# Fitting a minibinder to a Rhodococcus DUF664 protein

The binder covers a largely helical surface on a DUF664 domain-containing protein from Rhodococcus, where aromatic and aliphatic side chains lie among charged residues and loops. The structures and effects described here are all computed, with predicted complexes scored at their interface, and none is measured.

Target sequence: MMVGSFDVGLADERTQLDAFVEEYRSDLEVVLDGLTEEQACRRLVPSATTLLGLVKHVTWMQRVWFEECIGGTSRLELGLVQSPEESFRLDAADTVSTVMESYRVACESARTLVN

Starting binder, 90 residues: SRDKRRGLFQEFYEAAAEIMDRVMEDGSGDDRTLARLVIAEMSKVELKLIRRLRDDGDDDDDDEDVELLDSFESIWKAWDEFAQEFKRRR

In silico complex, binder last:
């Protein structure tokens, strides 16, 4: 009958994880607020990491773990770079606005795939 | 500050190791739950990193910032290797 308290515990864990995931997603959507493009694109280390690049990287992580791993579409087919190192790189057309929009789109895709 | 960096790094390693141990021990864990765990931890770490780096007007530890970011780069690579192993087992 009741798979009961064990299954409820798993459902509670999923609900708590979703709350944490959504809290972090909301915080990431605004984490660059107040920065100029120059500030967001400034290299912080020799590896070319930038604040904007960190958001690009978490966007790529969302797409890899949800669209590729769960959804089954390869990163090549998705048009994603192959490695985490490449995911930090800024293209000339990248802005805070375009990168954050990509983050929002990836979050929504992830939500759709896990429901 | 160096103690804070070691604390954040250690916290991330412990979380990643715990998740990897759960997957290796169970082998049959729910894929969607695993993906949620991974993205929650990575988002948390990246938020802390971005907030630290954007608001850190103290340049007292420039070399330590480089060391911190290099350590996280290794972790990000390990997570992608984990993602590829996860796909391989499907």
């Amino acid at each position: 009958m009741m798979v009961g308290s064990f299954d409820v515990g798993l459902a509670d864990e999923r609900t708590q994880l979703d709350a944490f995931v959504e809290e972090y997603r909301s915080d990431l959507e605004v984490v660059l607020d107040g920065l100029t493009e120059e500030q967001a694109c400034r290299r912080l280390v020799p590896s070319a990491t930038t604040l904007l690049g960190l958001v690009k990287h978490v966007t790529w992580m969302q797409r890899v773990w949800f669209e590729e791993c769960i959804g089954g579409t390869s990163r090549l087919e998705l048009g994603l770079v192959q490695s985490p190192e490449e995911s930090f790189r800024l293209d000339a057309a990248d802005t805070v606005s375009t990168v954050m929009e990509s983050y929002r789109v990836a979050c929504e895709s992830a939500r759709t795939l896990v429901n | 500050s160096r103690d804070k960096r070691r604390g954040l790094f250690q916290e991330f390693y412990e979380a990643a190791a715990e998740i990897m141990d759960r997957v290796m021990e169970d082998g049959s864990g729910d894929d969607r739950t695993l993906a949620r765990l991974v993205i929650a931890e990575m988002s948390k770490v990246e938020l802390k990193l971005i907030r630290r780096l954007r608001d850190d007007g103290d340049d007292d530890d420039d070399d330590e910032d480089v060391e911190l970011l290099d350590s996280f780069e290794s972790i990000w690579k390990a997570w992608d290797e984990f993602a590829q192993e996860f796909k391989r087992r499907r």

Each mutant is built on the template, the best design so far. Mutated residues always belong to the binder, and the partners they contact belong to the target.

## Around the target's Met61 and Trp65

Binder Gly57 has no stable partner, and Trp79 grazes Met61 and Trp65. What do G57V and W79F do?

Prediction: Predicted affinity increases, and this becomes the template. Phe79 settles against Met61, while Val57 finds no partner. The smaller ring may fit better, though neither mutation is tested alone.

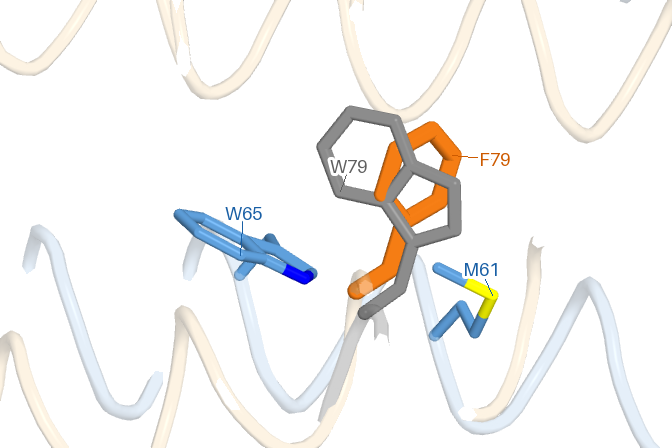
W79F beside target Met61 and Trp65, with the old side chain gray, the new one orange and target residues blue. Throughout, dashed lines are the polar contacts of just the one model drawn; the text counts only contacts that most of the models share.

Binder Leu37 brushes Leu17, and Val38 rests on Trp65. How does L37K with V38A fare?

Prediction: It scores far below the template. Lys37 and Ala38 meet the same partners, but binder Asp30 loses a salt bridge to Arg14. A charge and a lone methyl probably suit these hydrophobic partners poorly.

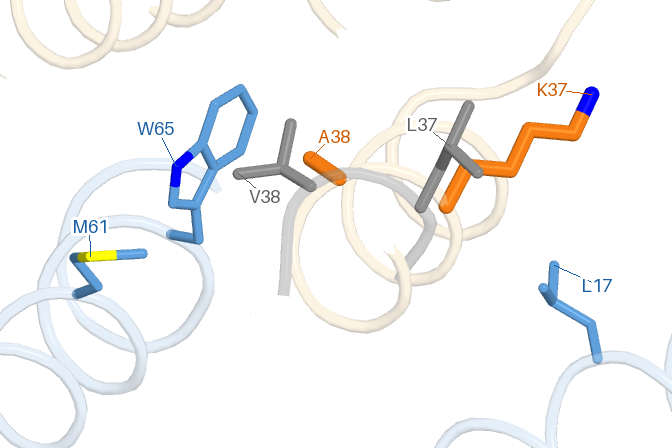
L37K and V38A with target Leu17, Met61 and Trp65.

Binder Phe82 lies against Trp65, while Asp31 skims Ile70 and Gln84 skims Arg75. What follows from D31T, F82W and Q84K?

Prediction: They are predicted to strengthen binding, and all three join the template. Their partners are unchanged, but binder Phe9, on helix 1, gains Glu13, Gln16 and Leu17. That distant packing may explain the gain, which no single mutation can claim.

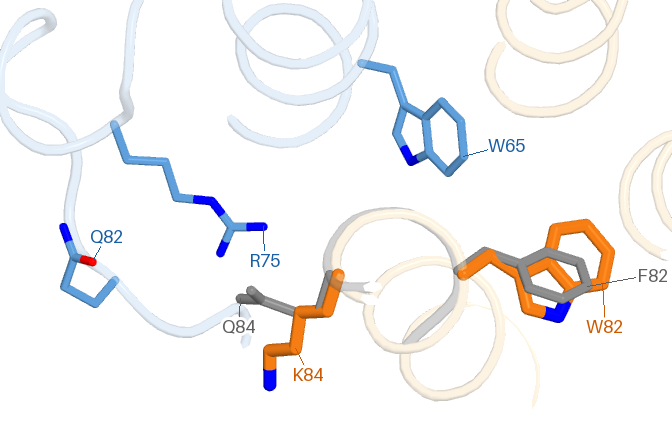
F82W and Q84K with target Trp65 and Arg75.

## Helix 3 and its flanking helices

Binder Leu53 touches Leu51, while Asp80 pairs with Arg75 and contacts Pro84. What happens with L53M and D80G?

Prediction: Predicted affinity decreases sharply. Met53 adds Leu44 and Leu54, but Gly80 loses both partners, the binder shifts, and its Phe9 sheds contacts. Glycine removes a salt bridge and probably loosens helix 4.

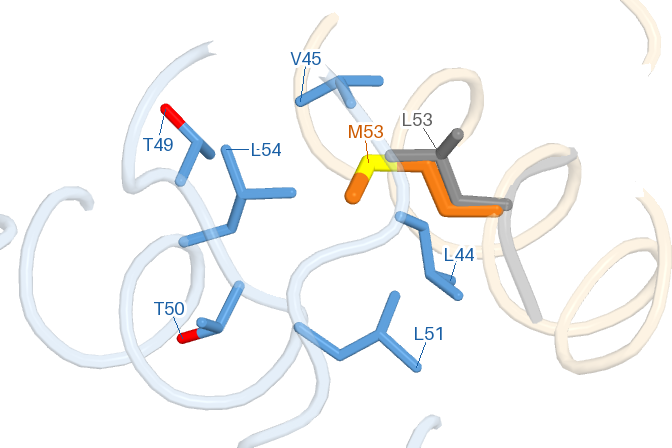
L53M among target Leu44, Leu51 and Leu54.

Binder Arg36 forms a salt bridge with Asp18, close to the like-charged Arg14. Arg54 hydrogen-bonds to the backbone of Val31 and Asp33. How do R36L and R54K compare?

Prediction: The mutant is expected to be a much weaker binder. Lys54 keeps the backbone bonds, and Leu36 gains Val21 and Phe66. Losing the salt bridge, along with binder Phe9 contacts, may outweigh that packing.

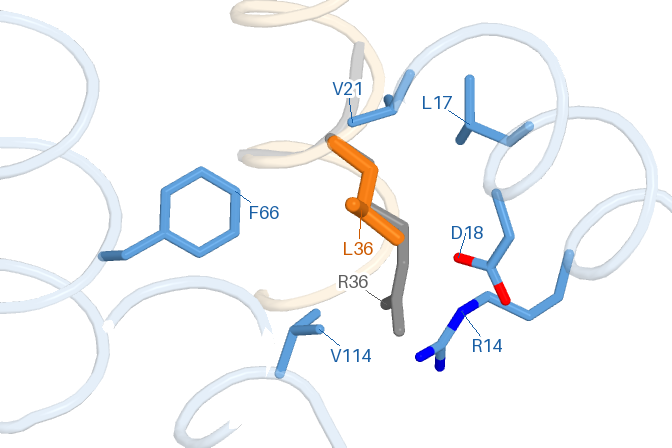
R36L with target Arg14, Asp18, Val21 and Phe66.

Binder Phe9 covers Glu13, Gln16, Leu17 and Phe20, Leu34 meets Trp65, and Lys77 grazes Glu85. What do F9V, L34W and K77R do?

Prediction: They are predicted to diminish binding greatly. Arg77 pairs with Glu85, but Val9 and Trp34 lack stable contacts, and binder Phe12 also lets go. The new salt bridge apparently cannot replace the hydrophobic packing.

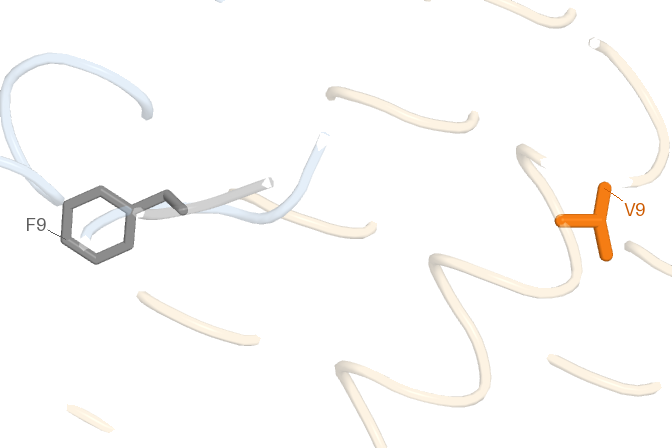
F9V, with the old binder laid onto the new pose and no target residue near enough to draw.

Binder Arg32 touches Ile70 and bonds to the Leu113 backbone, while Ala35 nestles among Trp65, Phe66 and Ile70. What about R32A with A35V?

Prediction: The mutant scores below the template. Val35 keeps its neighbors, whereas Ala32 only brushes Arg14. The lost hydrogen bond may contribute, as may the broken salt bridge from binder Asp80 to Arg75.

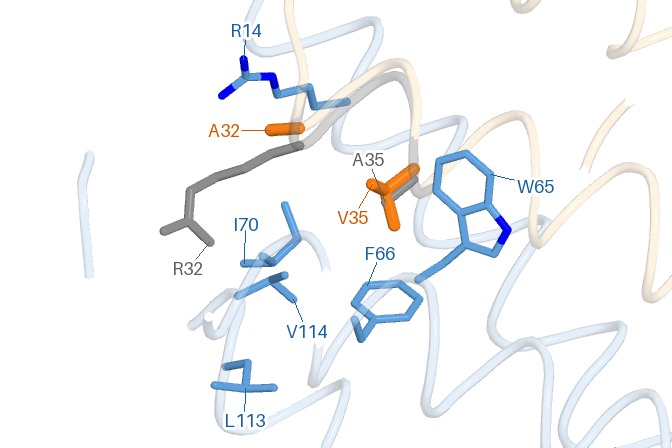
R32A and A35V with target Trp65, Phe66, Ile70 and Leu113.

Binder Arg5 skims Gln16, and Ile50 contacts Val31 and Leu54. What comes of R5A and I50M?

Prediction: Predicted affinity is essentially unchanged, and the template stays. Ala5 grazes Glu13, and Met50 adds Leu28 and Leu51. This hydrophobic patch seems to accept either side chain.

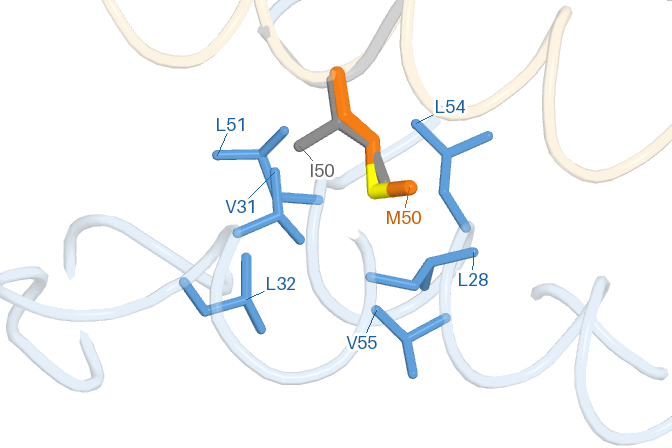
I50M among target Leu28, Val31, Leu51 and Leu54.

Binder Arg36 pairs with Asp18, Ala40 rests on Tyr24, and Lys77 brushes Glu85. How do R36L, A40K and K77E fare?

Prediction: Predicted affinity decreases steeply. Leu36 again forfeits the salt bridge, Lys40 adds Phe20, and Glu77 sits near the negative Glu85. Poorer charge matching is a plausible cause, alongside lost contacts at binder Phe9.

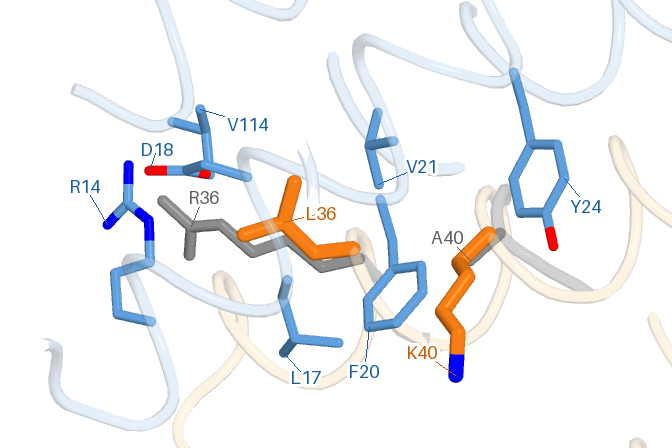
R36L and A40K with target Asp18, Phe20 and Tyr24.

## The rim and the target's loops

Binder Leu8 has no lasting contact, and Lys87 lies against Glu68. What is the effect of L8V and K87L?

Prediction: They are predicted to weaken binding markedly. Val8 remains unengaged, Leu87 merely grazes Cys69, and binder Phe9 loses contacts. Leucine probably suits the acidic partner less well, and Val8 might unsettle helix 1.

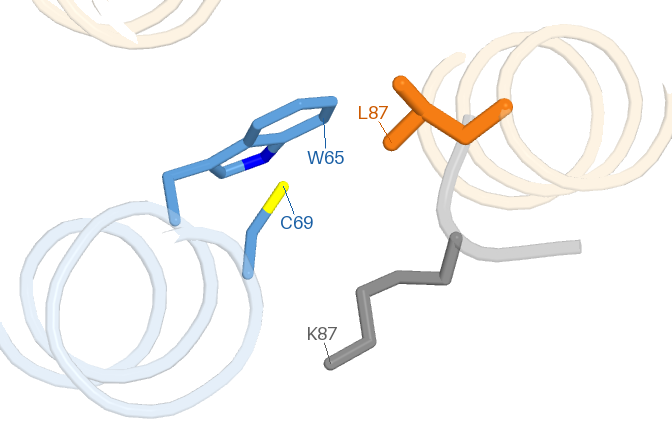
K87L near target Trp65 and Cys69, with the old binder laid onto the new pose.

Binder Ala40 meets Tyr24, Arg54 holds the Val31 and Asp33 backbone, and Asp58 has no stable partner. What do A40K, R54K and D58Q do?

Prediction: The mutant scores far below the template. Lys54 retains the bonds, Gln58 bonds to the Gly34 backbone, and Lys40 adds Leu17 and Phe20. However, the binder shifts and its Phe9 loses contacts, perhaps because Lys40 competes for the same patch.

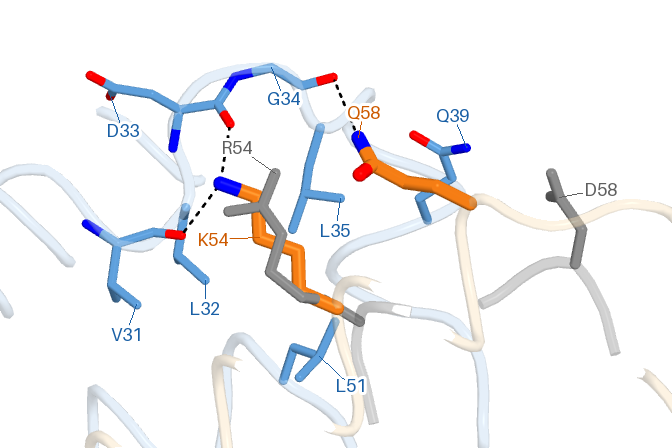
R54K and D58Q with target Val31, Asp33, Gly34 and Leu35.

Binder Glu46 hydrogen-bonds to His57, and Arg54 to the target backbone. What follows from E46K and R54M?

Prediction: A far weaker binder is expected. The complex cannot be modelled reliably, so the new contacts are unknown. Replacing both polar anchors together may be responsible.

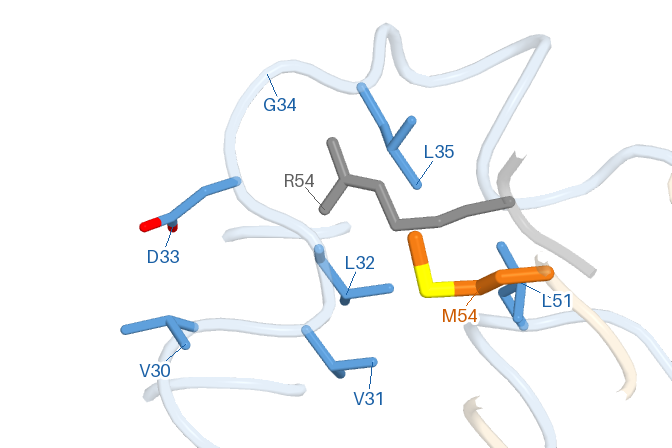
R54M with target Val31, Asp33 and Leu35.

## The aromatic contacts

Binder Phe9 covers the patch around Leu17, and Phe72 touches Leu54 and Phe88. How does F9K with F72M compare?

Prediction: Predicted affinity decreases greatly. Neither new side chain holds a contact, and binder Phe12 leaves Leu17, Phe20 and Tyr24. One or both replaced rings probably help seat the binder.

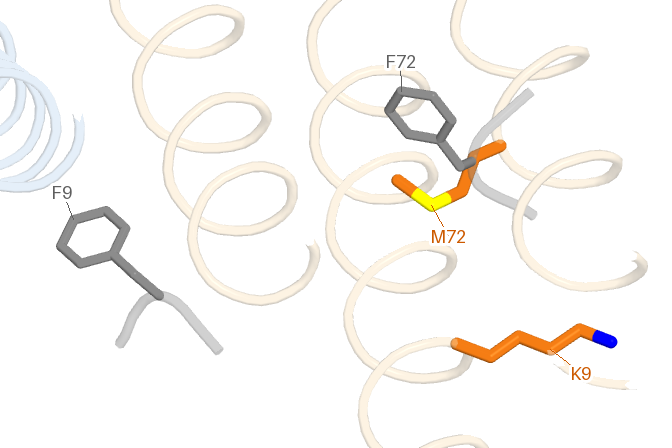
F9K and F72M, with the old binder laid onto the new pose and no target residue within drawing range.

Binder Arg54 bonds to the target backbone, Glu73 lacks a regular partner, and Trp82 lies on Trp65. What happens with R54K, E73R and W82S?

Prediction: They are predicted to diminish binding substantially. Lys54 keeps its bonds, and Arg73 gains a hydrogen bond to Thr49 and a salt bridge to Glu85. Ser82 leaves Trp65 and binder Phe9 loses contacts, suggesting that the aromatic packing matters more.

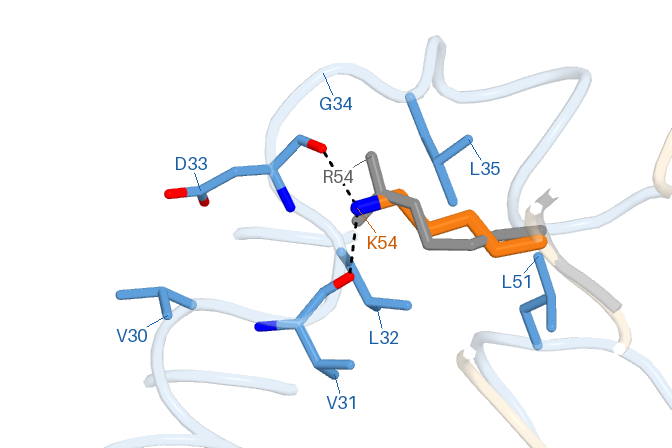
R54K beside target Val31, Asp33 and Leu35.

Binder Val57 skims Arg42, Trp76 contacts His57, Pro84, Glu85 and Phe88, and Phe86 meets Cys69. What about V57Y, W76L and F86L?

Prediction: The mutant scores about level with the template, which is retained. Tyr57 still skims Arg42, Leu76 keeps all its partners except Glu85, and Leu86 adds Trp65. Hydrophobic bulk without a ring appears sufficient at binder positions 76 and 86.

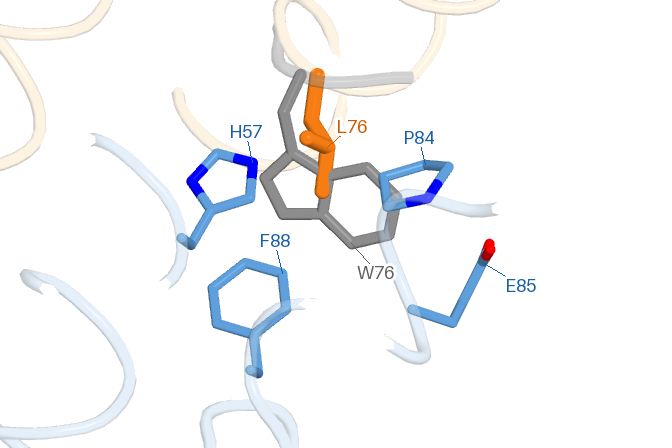
W76L with target His57, Pro84, Glu85 and Phe88.

## Along helices 3 and 4

Binder Glu46 bonds to His57 and touches Val58, while Asp58 has no stable partner. What do E46Y and D58Y do?

Prediction: The mutant is expected to bind much more weakly. Tyr46 keeps the hydrogen bond and adds Met61, and Tyr58 reaches Leu44. These local contacts do not explain the drop, although binder Phe9 again loses its packing.

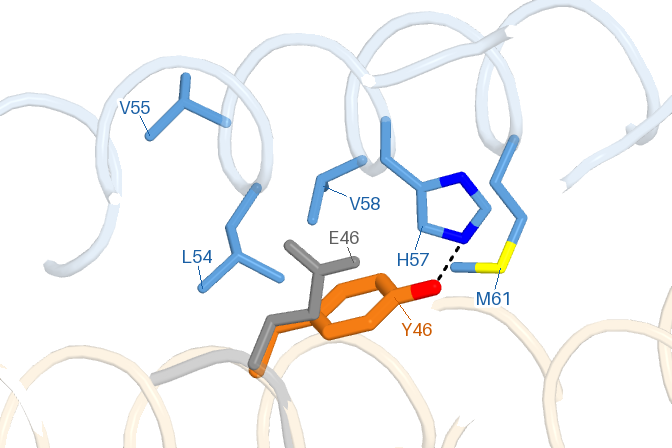
E46Y with target His57, Val58 and Met61.

Binder Lys44 lies along Tyr24, and Leu49 against Leu54. How do K44W and L49W fare?

Prediction: Predicted affinity decreases sharply. Trp44 only brushes Tyr24, Trp49 finds no lasting partner, and binder Phe9 loses contacts. The rings may be too bulky for these sites.

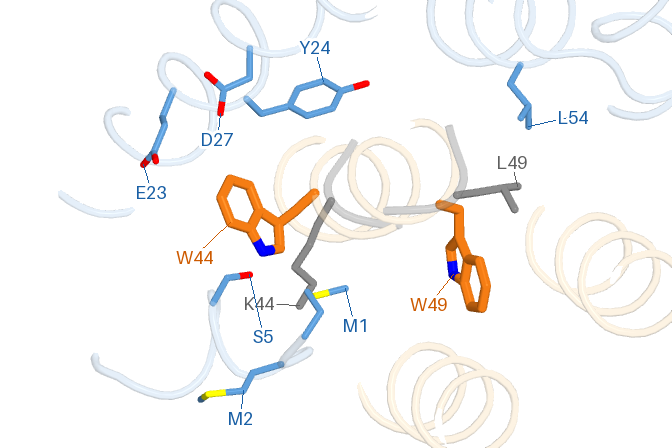
K44W and L49W with target Tyr24, Asp27 and Leu54.

Binder Leu37 rests on Leu17, and Ala40 on Tyr24. What comes of L37D and A40N?

Prediction: They are predicted to weaken binding severely. Asn40 adds Val21, but Asp37 hardly reaches Leu17, and binder Phe9 slips from it. As with L37K, a charge probably suits this hydrophobic spot poorly.

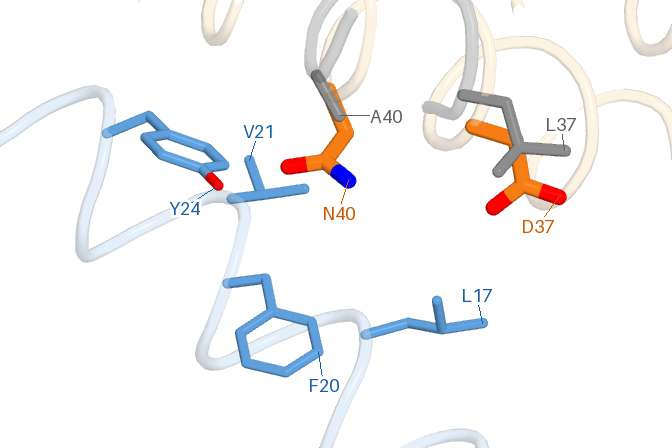
L37D and A40N with target Leu17, Phe20, Val21 and Tyr24.

Binder Leu69 touches Val45, and Lys87 touches Glu68. What is the effect of L69A and K87E?

Prediction: The mutant scores far below the template. Ala69 contacts Pro46 instead, Glu87 lies near the like-charged Glu68, and binder Phe9 loses contacts. Repulsion and reduced packing may both contribute.

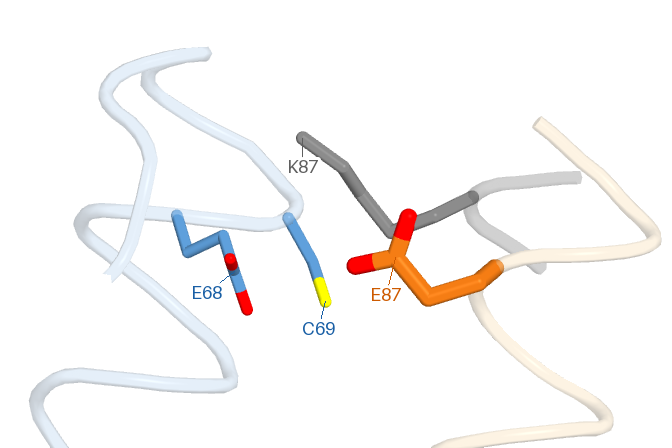
K87E beside target Glu68 and Cys69.

## The whole interface

The best design is the third mutant, which carries D31T, G57V, W79F, F82W and Q84K. It scores far above the starting binder, with a confidently predicted interface.

Final binder: SRDKRRGLFQEFYEAAAEIMDRVMEDGSGDTRTLARLVIAEMSKVELKLIRRLRDDVDDDDDDEDVELLDSFESIWKAFDEWAKEFKRRR

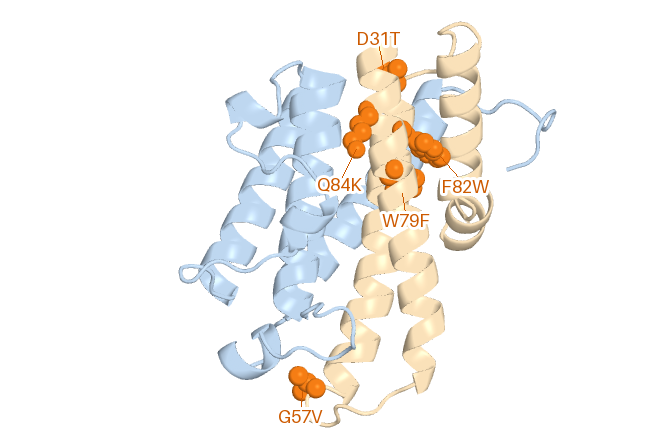
The final complex, with the target pale blue, the binder pale orange and side chains that differ from the start as orange spheres.

The predictions favor a hydrophobic face on binder helix 3, including Leu37, Val38, Leu49, a small Ala40, and isoleucine or methionine at 50. They also favor binder Phe9 and Phe12 over target Leu17 and Phe20. The Phe9 contacts vanish in most low-scoring mutants, even after distant mutations, so local explanations remain tentative. On helix 4, the favored design places Phe72 on Leu54 and Phe88, Phe79 on Met61 and Trp82 on Trp65, while leucine appears tolerated at 76 and 86.

Around this core, the predictions favor matched polar partners: binder Arg36 with Asp18, Glu46 with His57, Arg54 with the Val31 and Asp33 backbone, and Lys87 beside Glu68. Although the mutations always come in groups, the results argue against a charge at binder position 9 or 37, lysine at 40, tryptophans at 44 and 49, glycine at 80, and acidic side chains facing target Glu68 or Glu85.